Fitting a nanobody to a Prochlorococcus DUF2949 protein

How does a binder cover oily side chains without stranding the polar groups between them? That is the problem posed by this DUF2949 domain-containing protein from Prochlorococcus, whose largely helical site mixes aromatic, aliphatic and charged residues.

Target sequence: MVHSSQPPGMPSDELCLYLKRKFALTDKAIELGIKKSIEENAPLSIILWSYGLITVSQYQTLLDWINQN

Starting nanobody: QLQLVESGGGLVQPGGSLRLSCAASGFTFSKSNMAWVRQPHGKGLEYIATIDPEGTLKWYSDSVKGRFTISRDNAKNTLYLQMNSLKPEDTAMYYCAKTTGVTEDDPGKLYKGQGTQVTVSS

Computed backbone of the complex, before any changes:
Amino acid sequence: MVHSSQPPGMPSDELCLYLKRKFALTDKAIELGIKKSIEENAPLSIILWSYGLITVSQYQTLLDWINQN
Amino acid sequence: QLQLVESGGGLVQPGGSLRLSCAASGFTFSKSNMAWVRQPHGKGLEYIATIDPEGTLKWYSDSVKGRFTISRDNAKNTLYLQMNSLKPEDTAMYYCAKTTGVTEDDPGKLYKGQGTQVTVSS
Repeated sequence: MVHSSQPPGMPSDELCLYLKRKFALTDKAIELGIKKSIEENAPLSIILWSYGLITVSQYQTLLDWINQN
Repeated sequence: QLQLVESGGGLVQPGGSLRLSCAASGFTFSKSNMAWVRQPHGKGLEYIATIDPEGTLKWYSDSVKGRFTISRDNAKNTLYLQMNSLKPEDTAMYYCAKTTGVTEDDPGKLYKGQGTQVTVSS
């Protein structure tokens, strides 16, 4: 598996749905993550993990999902 | 008191290498996600690498992947960045960074040190 990256900013509808259904993230948590992703110029996945909005295990699962899509 | 002190920057020719260090104190380093971020003069911050507390899950931006390696030594409370194959576009102030967790009353914050300058020029 090579790398995969996601641009900062607005996630796809598919990613948002995945975050809500798979990890039970609230709209508020996703909105906060998007704001920080833009401000800090980092992918949403990194931001969610960095600020503790998802666990390390959830982050690994998310990266695997992103690489498959 | 949270402190992050970066070192190891300097002037280096293209293709060269540098190793940055960050001495951390004032928090439980071994339980914290850590990052390196950089800021070219006159531009915004850019996340370049992150590492989990155990040092087993790492992320790199596309601009540095394959050339930079993030690592940590929890016994010494120190974060490292090995930079190889340096390019002029890597010229920036480099910061060690820690985020706080999000709570109902605190949307979280990014803490960084004073930085260490890396200049890649022939």

Numbering runs sequentially along each chain, not by an antibody scheme. However plausible they look, all structures and binding effects here are computed, not measured.

At the start, binder Asn33 and Asp52 lie against target Trp49, binder Thr99 and Val102 meet target Tyr51, and hydrogen bonds reach target Lys36 and Glu40. Each round makes one or more swaps in the incumbent, the best design so far.

Q: Does Gly108Arg reduce the binder's affinity for the target?

A: Yes, predicted affinity decreases. Binder Gly108 makes a backbone hydrogen bond to target Lys36, while the arginine variant has no reliable placement. A bulky positive group may be unwelcome beside lysine. Glycine stays.

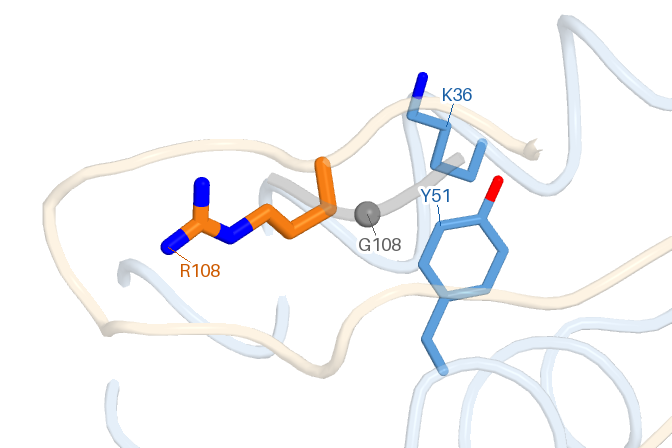
Gly108Arg beside target Lys36 and Tyr51, with the old side chain gray, the new one orange and target residues blue. Only one of the repeated predictions is pictured each time, with dashes for its possible hydrogen bonds; the text goes by what most predictions agree on, which may be fewer bonds.

Q: What is your best estimate: does Asp52Met strengthen, weaken or preserve binding?

A: Weakens it, by this prediction. Binder Asp52 rests against target Trp49. With methionine the modelled arrangement is too uncertain to show why it loses. Aspartate stays.

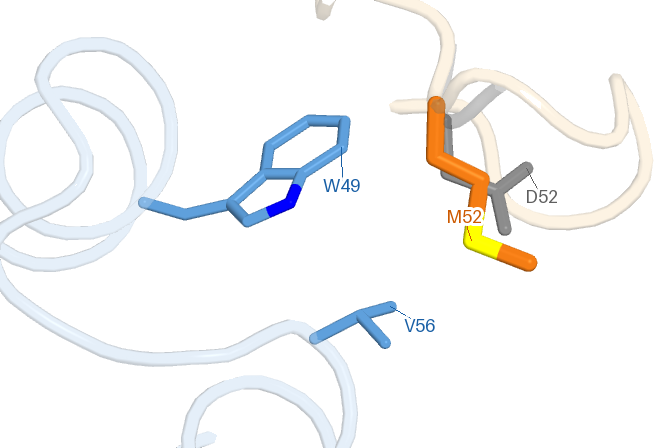
Asp52Met with target Trp49 and Val56.

Q: With Asn33Ile, does the binder become less sticky toward the target?

A: No, it is predicted to be stickier, and becomes the incumbent. Isoleucine gives up asparagine's hydrogen bond to the backbone of target Trp49 but still leans on that residue. A nonpolar neighbor for the tryptophan is apparently worth more than the bond.

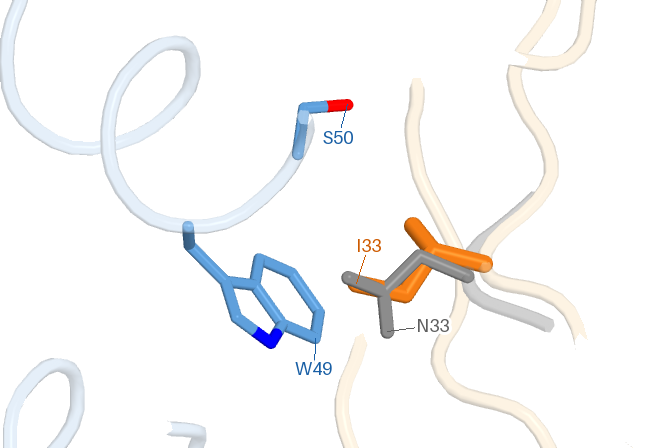
Asn33Ile with target Trp49 and Ser50.

Q: Does Thr50Asp hurt binding?

A: Yes, it hurts predicted binding and is dropped. Binder Thr50 grazes target Ile46 and Trp49, whereas the variant cannot be placed confidently. Pulling a charge out of water beside these oily residues is probably costly.

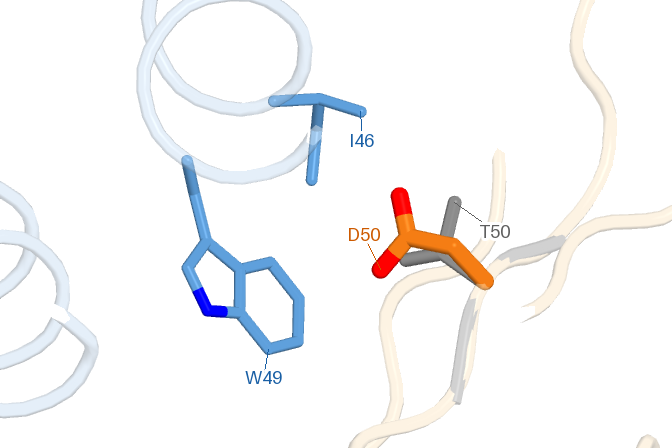
Thr50Asp, laid onto the earlier design's pose, with target Ile46 and Trp49.

Q: Does Pro107Ile weaken or strengthen association with the target?

A: Weakens it, as modelled. Binder Pro107 sits against target Leu32, and its backbone hydrogen-bonds to target Lys36. The isoleucine variant settles into no trustworthy position. Both residues are nonpolar, so proline's contribution may be the shape its ring gives the loop. Proline stays.

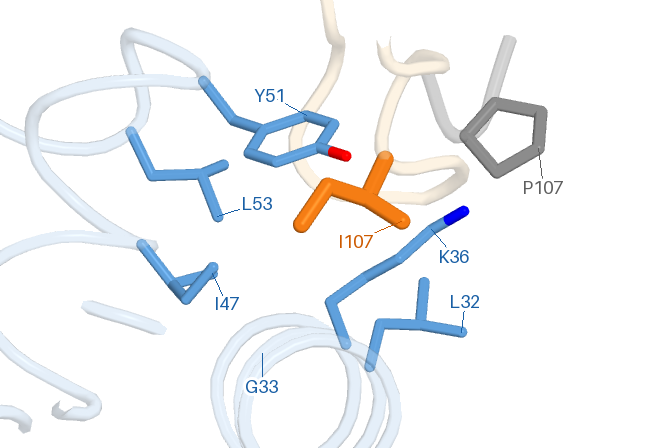
Pro107Ile with target Leu32, Lys36, Tyr51 and their neighbors.

Q: Does Ile51Leu reduce the binder's affinity?

A: No, computed affinity seems steady. Both isomers only brush target Trp49, so there is little contact to alter. The incumbent keeps its isoleucine.

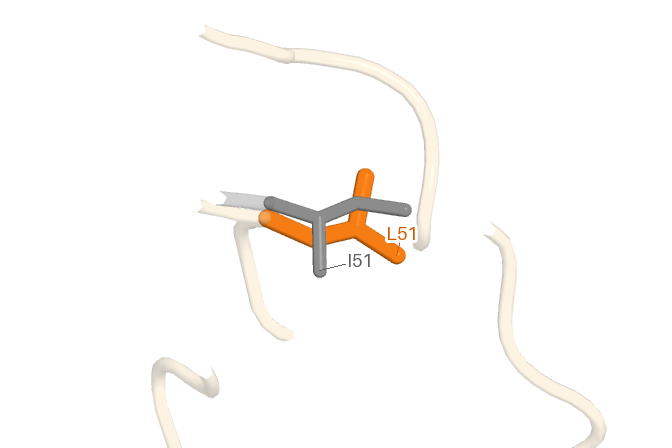
Ile51Leu, with no target residue near enough to be drawn.

Q: Would you estimate that Thr50Val + Leu57Val strengthens, weakens or preserves binding?

A: Strengthens it, by this prediction, and both swaps enter the incumbent. Valine at binder position 50 has a methyl in place of threonine's hydroxyl, and now makes full contact with target Trp49. At position 57, valine keeps leucine's contacts with target Trp49 and Tyr59 and, although shorter, adds Val56 and Gln60. Binder Ile33 also reaches target Ser50. A closer nonpolar fit around the tryptophan is a likely explanation, but neither swap can be credited alone.

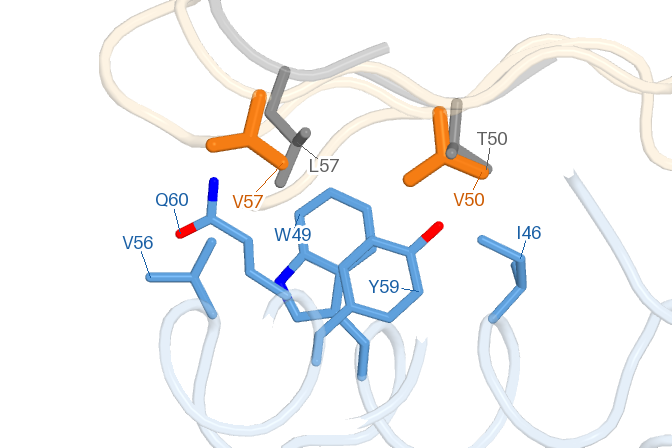
Thr50Val + Leu57Val with target Ile46, Trp49, Val56, Tyr59 and Gln60.

Q: With Val50Phe, does the binder become less sticky?

A: Yes, it is predicted to be far less sticky. Binder Val50 lies against target Trp49, whereas phenylalanine meets Ile46 and Ser50 instead. Target Ser50 loses its contact with binder Ile33 and its hydrogen bond with binder Thr99, and binder Tyr47 parts from target Ile46. The ring seems too large for this space, wedging its neighbors away. Valine stays.

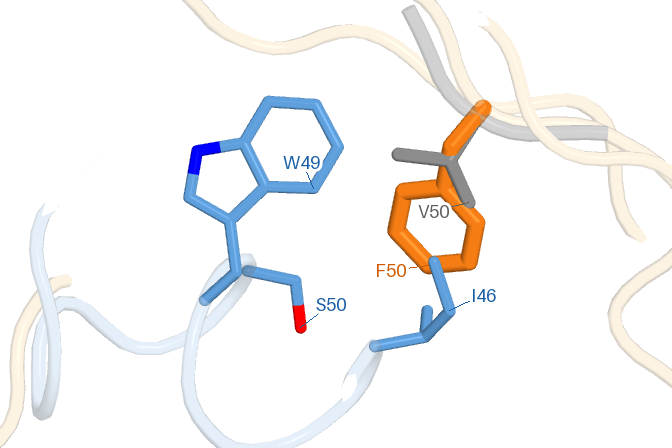
Val50Phe with target Ile46, Trp49 and Ser50.

Q: Does Gly101Pro hurt binding?

A: No, it helps predicted binding, and the variant becomes the incumbent. The contacts do not explain this: glycine and proline both just skim target Tyr51, and binder Val57 even loses touch with target Gln60. Proline restricts the backbone where glycine leaves it free, so it may hold the loop nearer its bound shape.

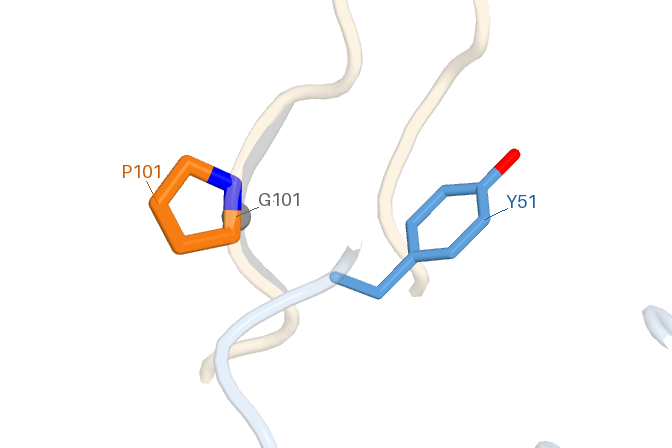
Gly101Pro with target Tyr51.

Q: Does Pro101Val + Pro107Trp weaken or strengthen the association?

A: Weakens it greatly, as modelled, so both prolines stay. Binder Val101 grazes target Tyr51, as proline does, and also Gly52. Binder Trp107 keeps the contact with target Leu32 and the backbone hydrogen bond to Lys36. With so little changed at the interface, the cause may be a looser loop, though the loss cannot be divided between the swaps.

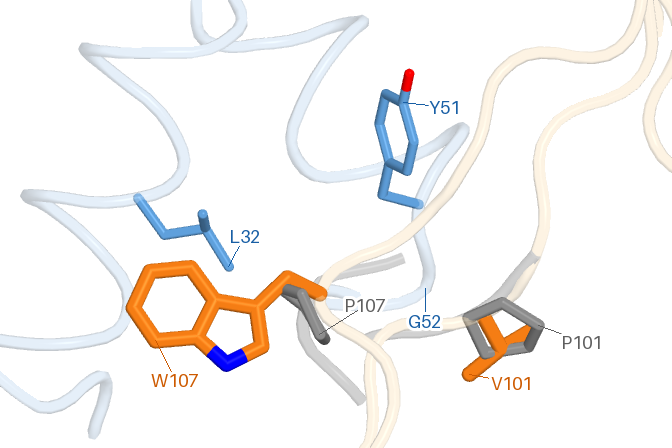
Pro101Val + Pro107Trp with target Leu32, Tyr51 and Gly52.

Q: Does Trp59Gly reduce affinity for the target?

A: Yes, predicted affinity falls sharply. Binder Trp59 covers target Pro43 and Ile46, while glycine makes only glancing contact with target Ile46, Trp49 and Tyr59. The hydrogen bond from binder Tyr47 to target Glu40 also goes. Binder Val50 and Val57 pick up target Ile46 and Gln60 respectively, but that apparently cannot replace a broad aromatic surface. Tryptophan stays.

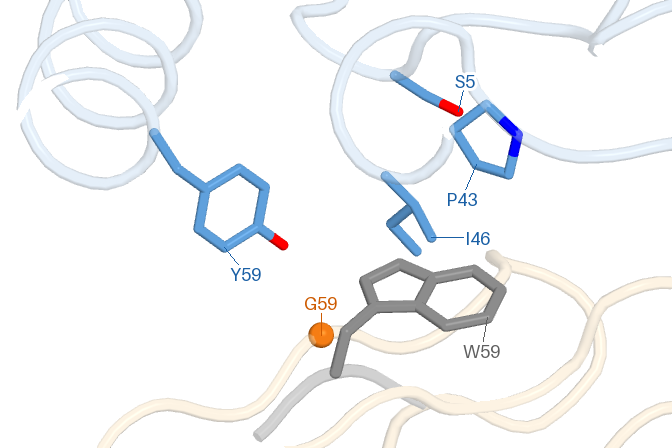
Trp59Gly with target Ser5, Pro43, Ile46 and Tyr59.

Q: By your best estimate, does Val102Arg strengthen, weaken or preserve binding?

A: Weakens it severely, by this prediction. Binder Val102 nestles among target Leu32, Tyr51 and Leu53, and its backbone hydrogen-bonds to that of Tyr51. Arginine retains only the Leu53 contact, and binder Pro107 loses its bond to target Lys36. A long, charged side chain probably cannot settle on this oily patch and displaces the loop. Valine stays.

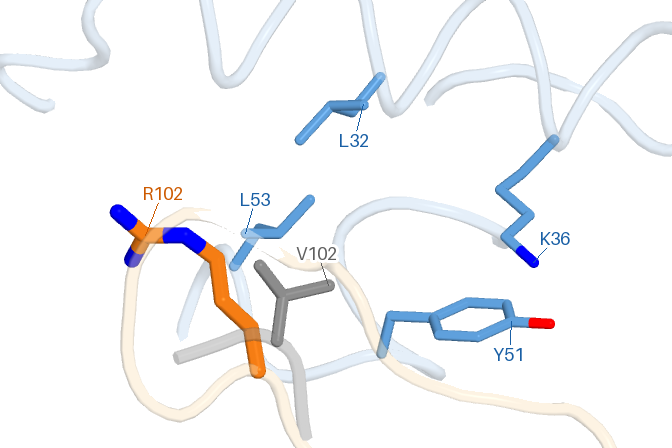
Val102Arg with target Leu32, Lys36, Tyr51 and Leu53.

Q: With Ile33His + Pro101Trp, does the binder become less sticky?

A: Yes, much less sticky in the prediction, and both swaps are dropped. Binder His33 keeps isoleucine's contacts with target Trp49 and Ser50 and adds a hydrogen bond to Trp49. Binder Trp101 presses on target Tyr51 and Gly52, where proline hardly reaches, while binder Tyr47 loses target Ile47. Added contacts evidently guarantee nothing. Polarity at position 33, lost stiffness at 101, or both could be responsible.

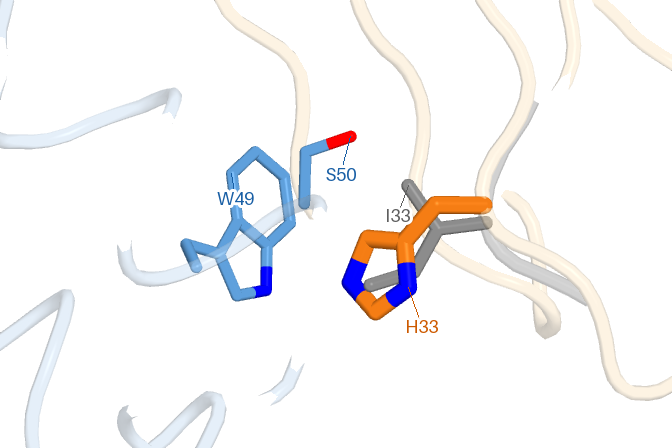
Ile33His with target Trp49 and Ser50.

Q: Does Val102Ile hurt binding?

A: No, predicted binding is essentially unchanged. Isoleucine preserves valine's contacts with target Leu32, Tyr51 and Leu53, including the backbone hydrogen bond, and extends to Lys36. Binder Tyr47 slips off target Ile47. The patch seems to accept an extra carbon without rewarding it, and the incumbent keeps valine.

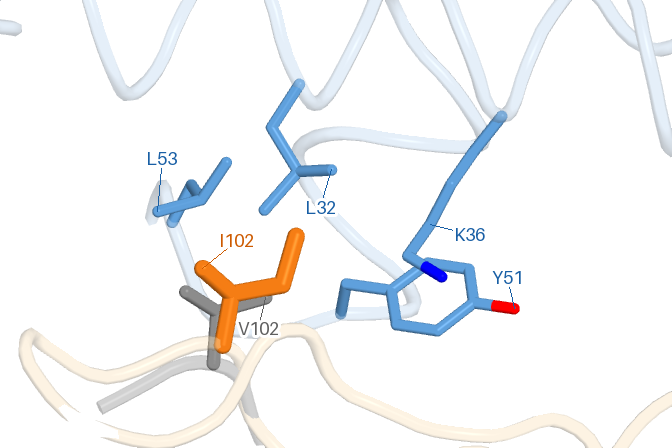
Val102Ile with target Leu32, Lys36, Tyr51 and Leu53.

Q: Does Trp59Tyr weaken or strengthen association with the target?

A: Neither, as modelled. Tyrosine covers target Pro43 and Ile46 as tryptophan does, suggesting that either aromatic side chain will serve. The backbone of binder Leu45 gains a hydrogen bond to target Asn41 and binder Val57 regains target Gln60, while binder Tyr47 loses target Ile47. With no clear net gain, tryptophan stays.

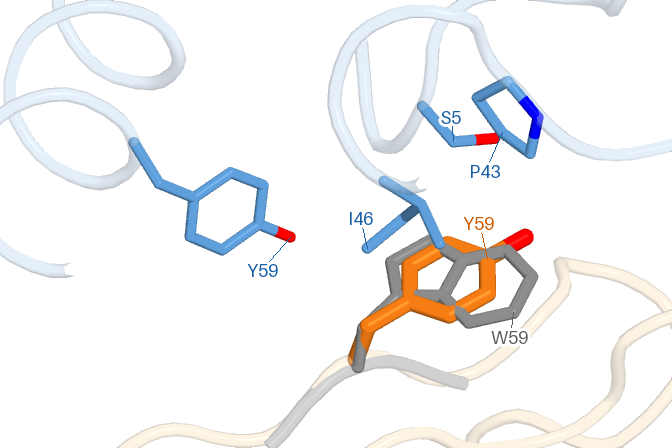
Trp59Tyr with target Ser5, Pro43, Ile46 and Tyr59.

Q: Does Lys109Met reduce the binder's affinity?

A: No, computed affinity seems steady. Lysine and methionine each make only faint contact with target Tyr51, so the charge at this fringe position probably matters little. The incumbent stands.

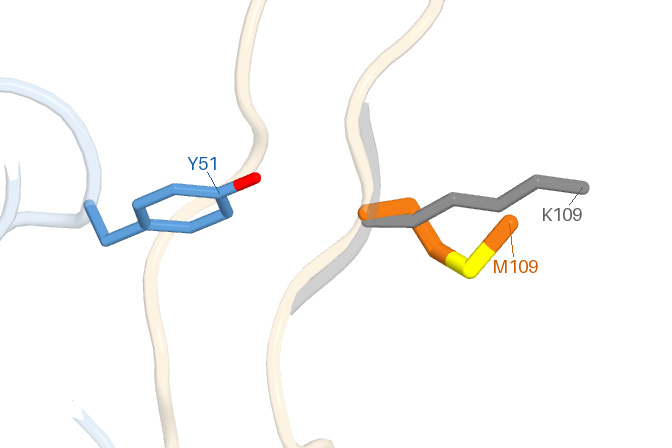
Lys109Met with target Tyr51.

The best design overall carries Asn33Ile + Thr50Val + Leu57Val + Gly101Pro. It is predicted to bind far better than the start, with moderate confidence in the modelled interface.

Final nanobody: QLQLVESGGGLVQPGGSLRLSCAASGFTFSKSIMAWVRQPHGKGLEYIAVIDPEGTVKWYSDSVKGRFTISRDNAKNTLYLQMNSLKPEDTAMYYCAKTTPVTEDDPGKLYKGQGTQVTVSS

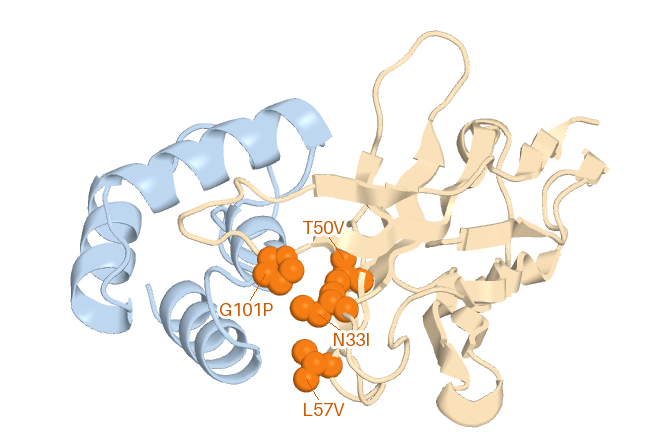
The whole final complex, with the target pale blue, the binder pale orange and the side chains that differ from the start as orange spheres.

What does this target want from a binder? Around target Trp49, the predictions favor compact nonpolar side chains: isoleucine at binder position 33 and the valine pair at 50 and 57, with Asp52 retained beside them. They favor tryptophan or tyrosine at binder position 59 to cover target Pro43 and Ile46, and valine or isoleucine at 102 for the patch formed by target Leu32, Tyr51 and Leu53. Binder prolines at 101 and 107 are preferred, perhaps because they shape the loop. The best design also keeps hydrogen bonds from binder Tyr47, Thr99 and Val102 to target Glu40, Ser50 and Tyr51 respectively, and from the backbone of binder Pro107 and Gly108 to target Lys36.

On the binder, the predictions argue against aspartate or a large ring at position 50, methionine at 52, arginine at 102 or 108, and stripping the side chain from 59. They appear to reward a side chain that suits its space and leaves neighboring bonds intact more than one that simply touches more of the target.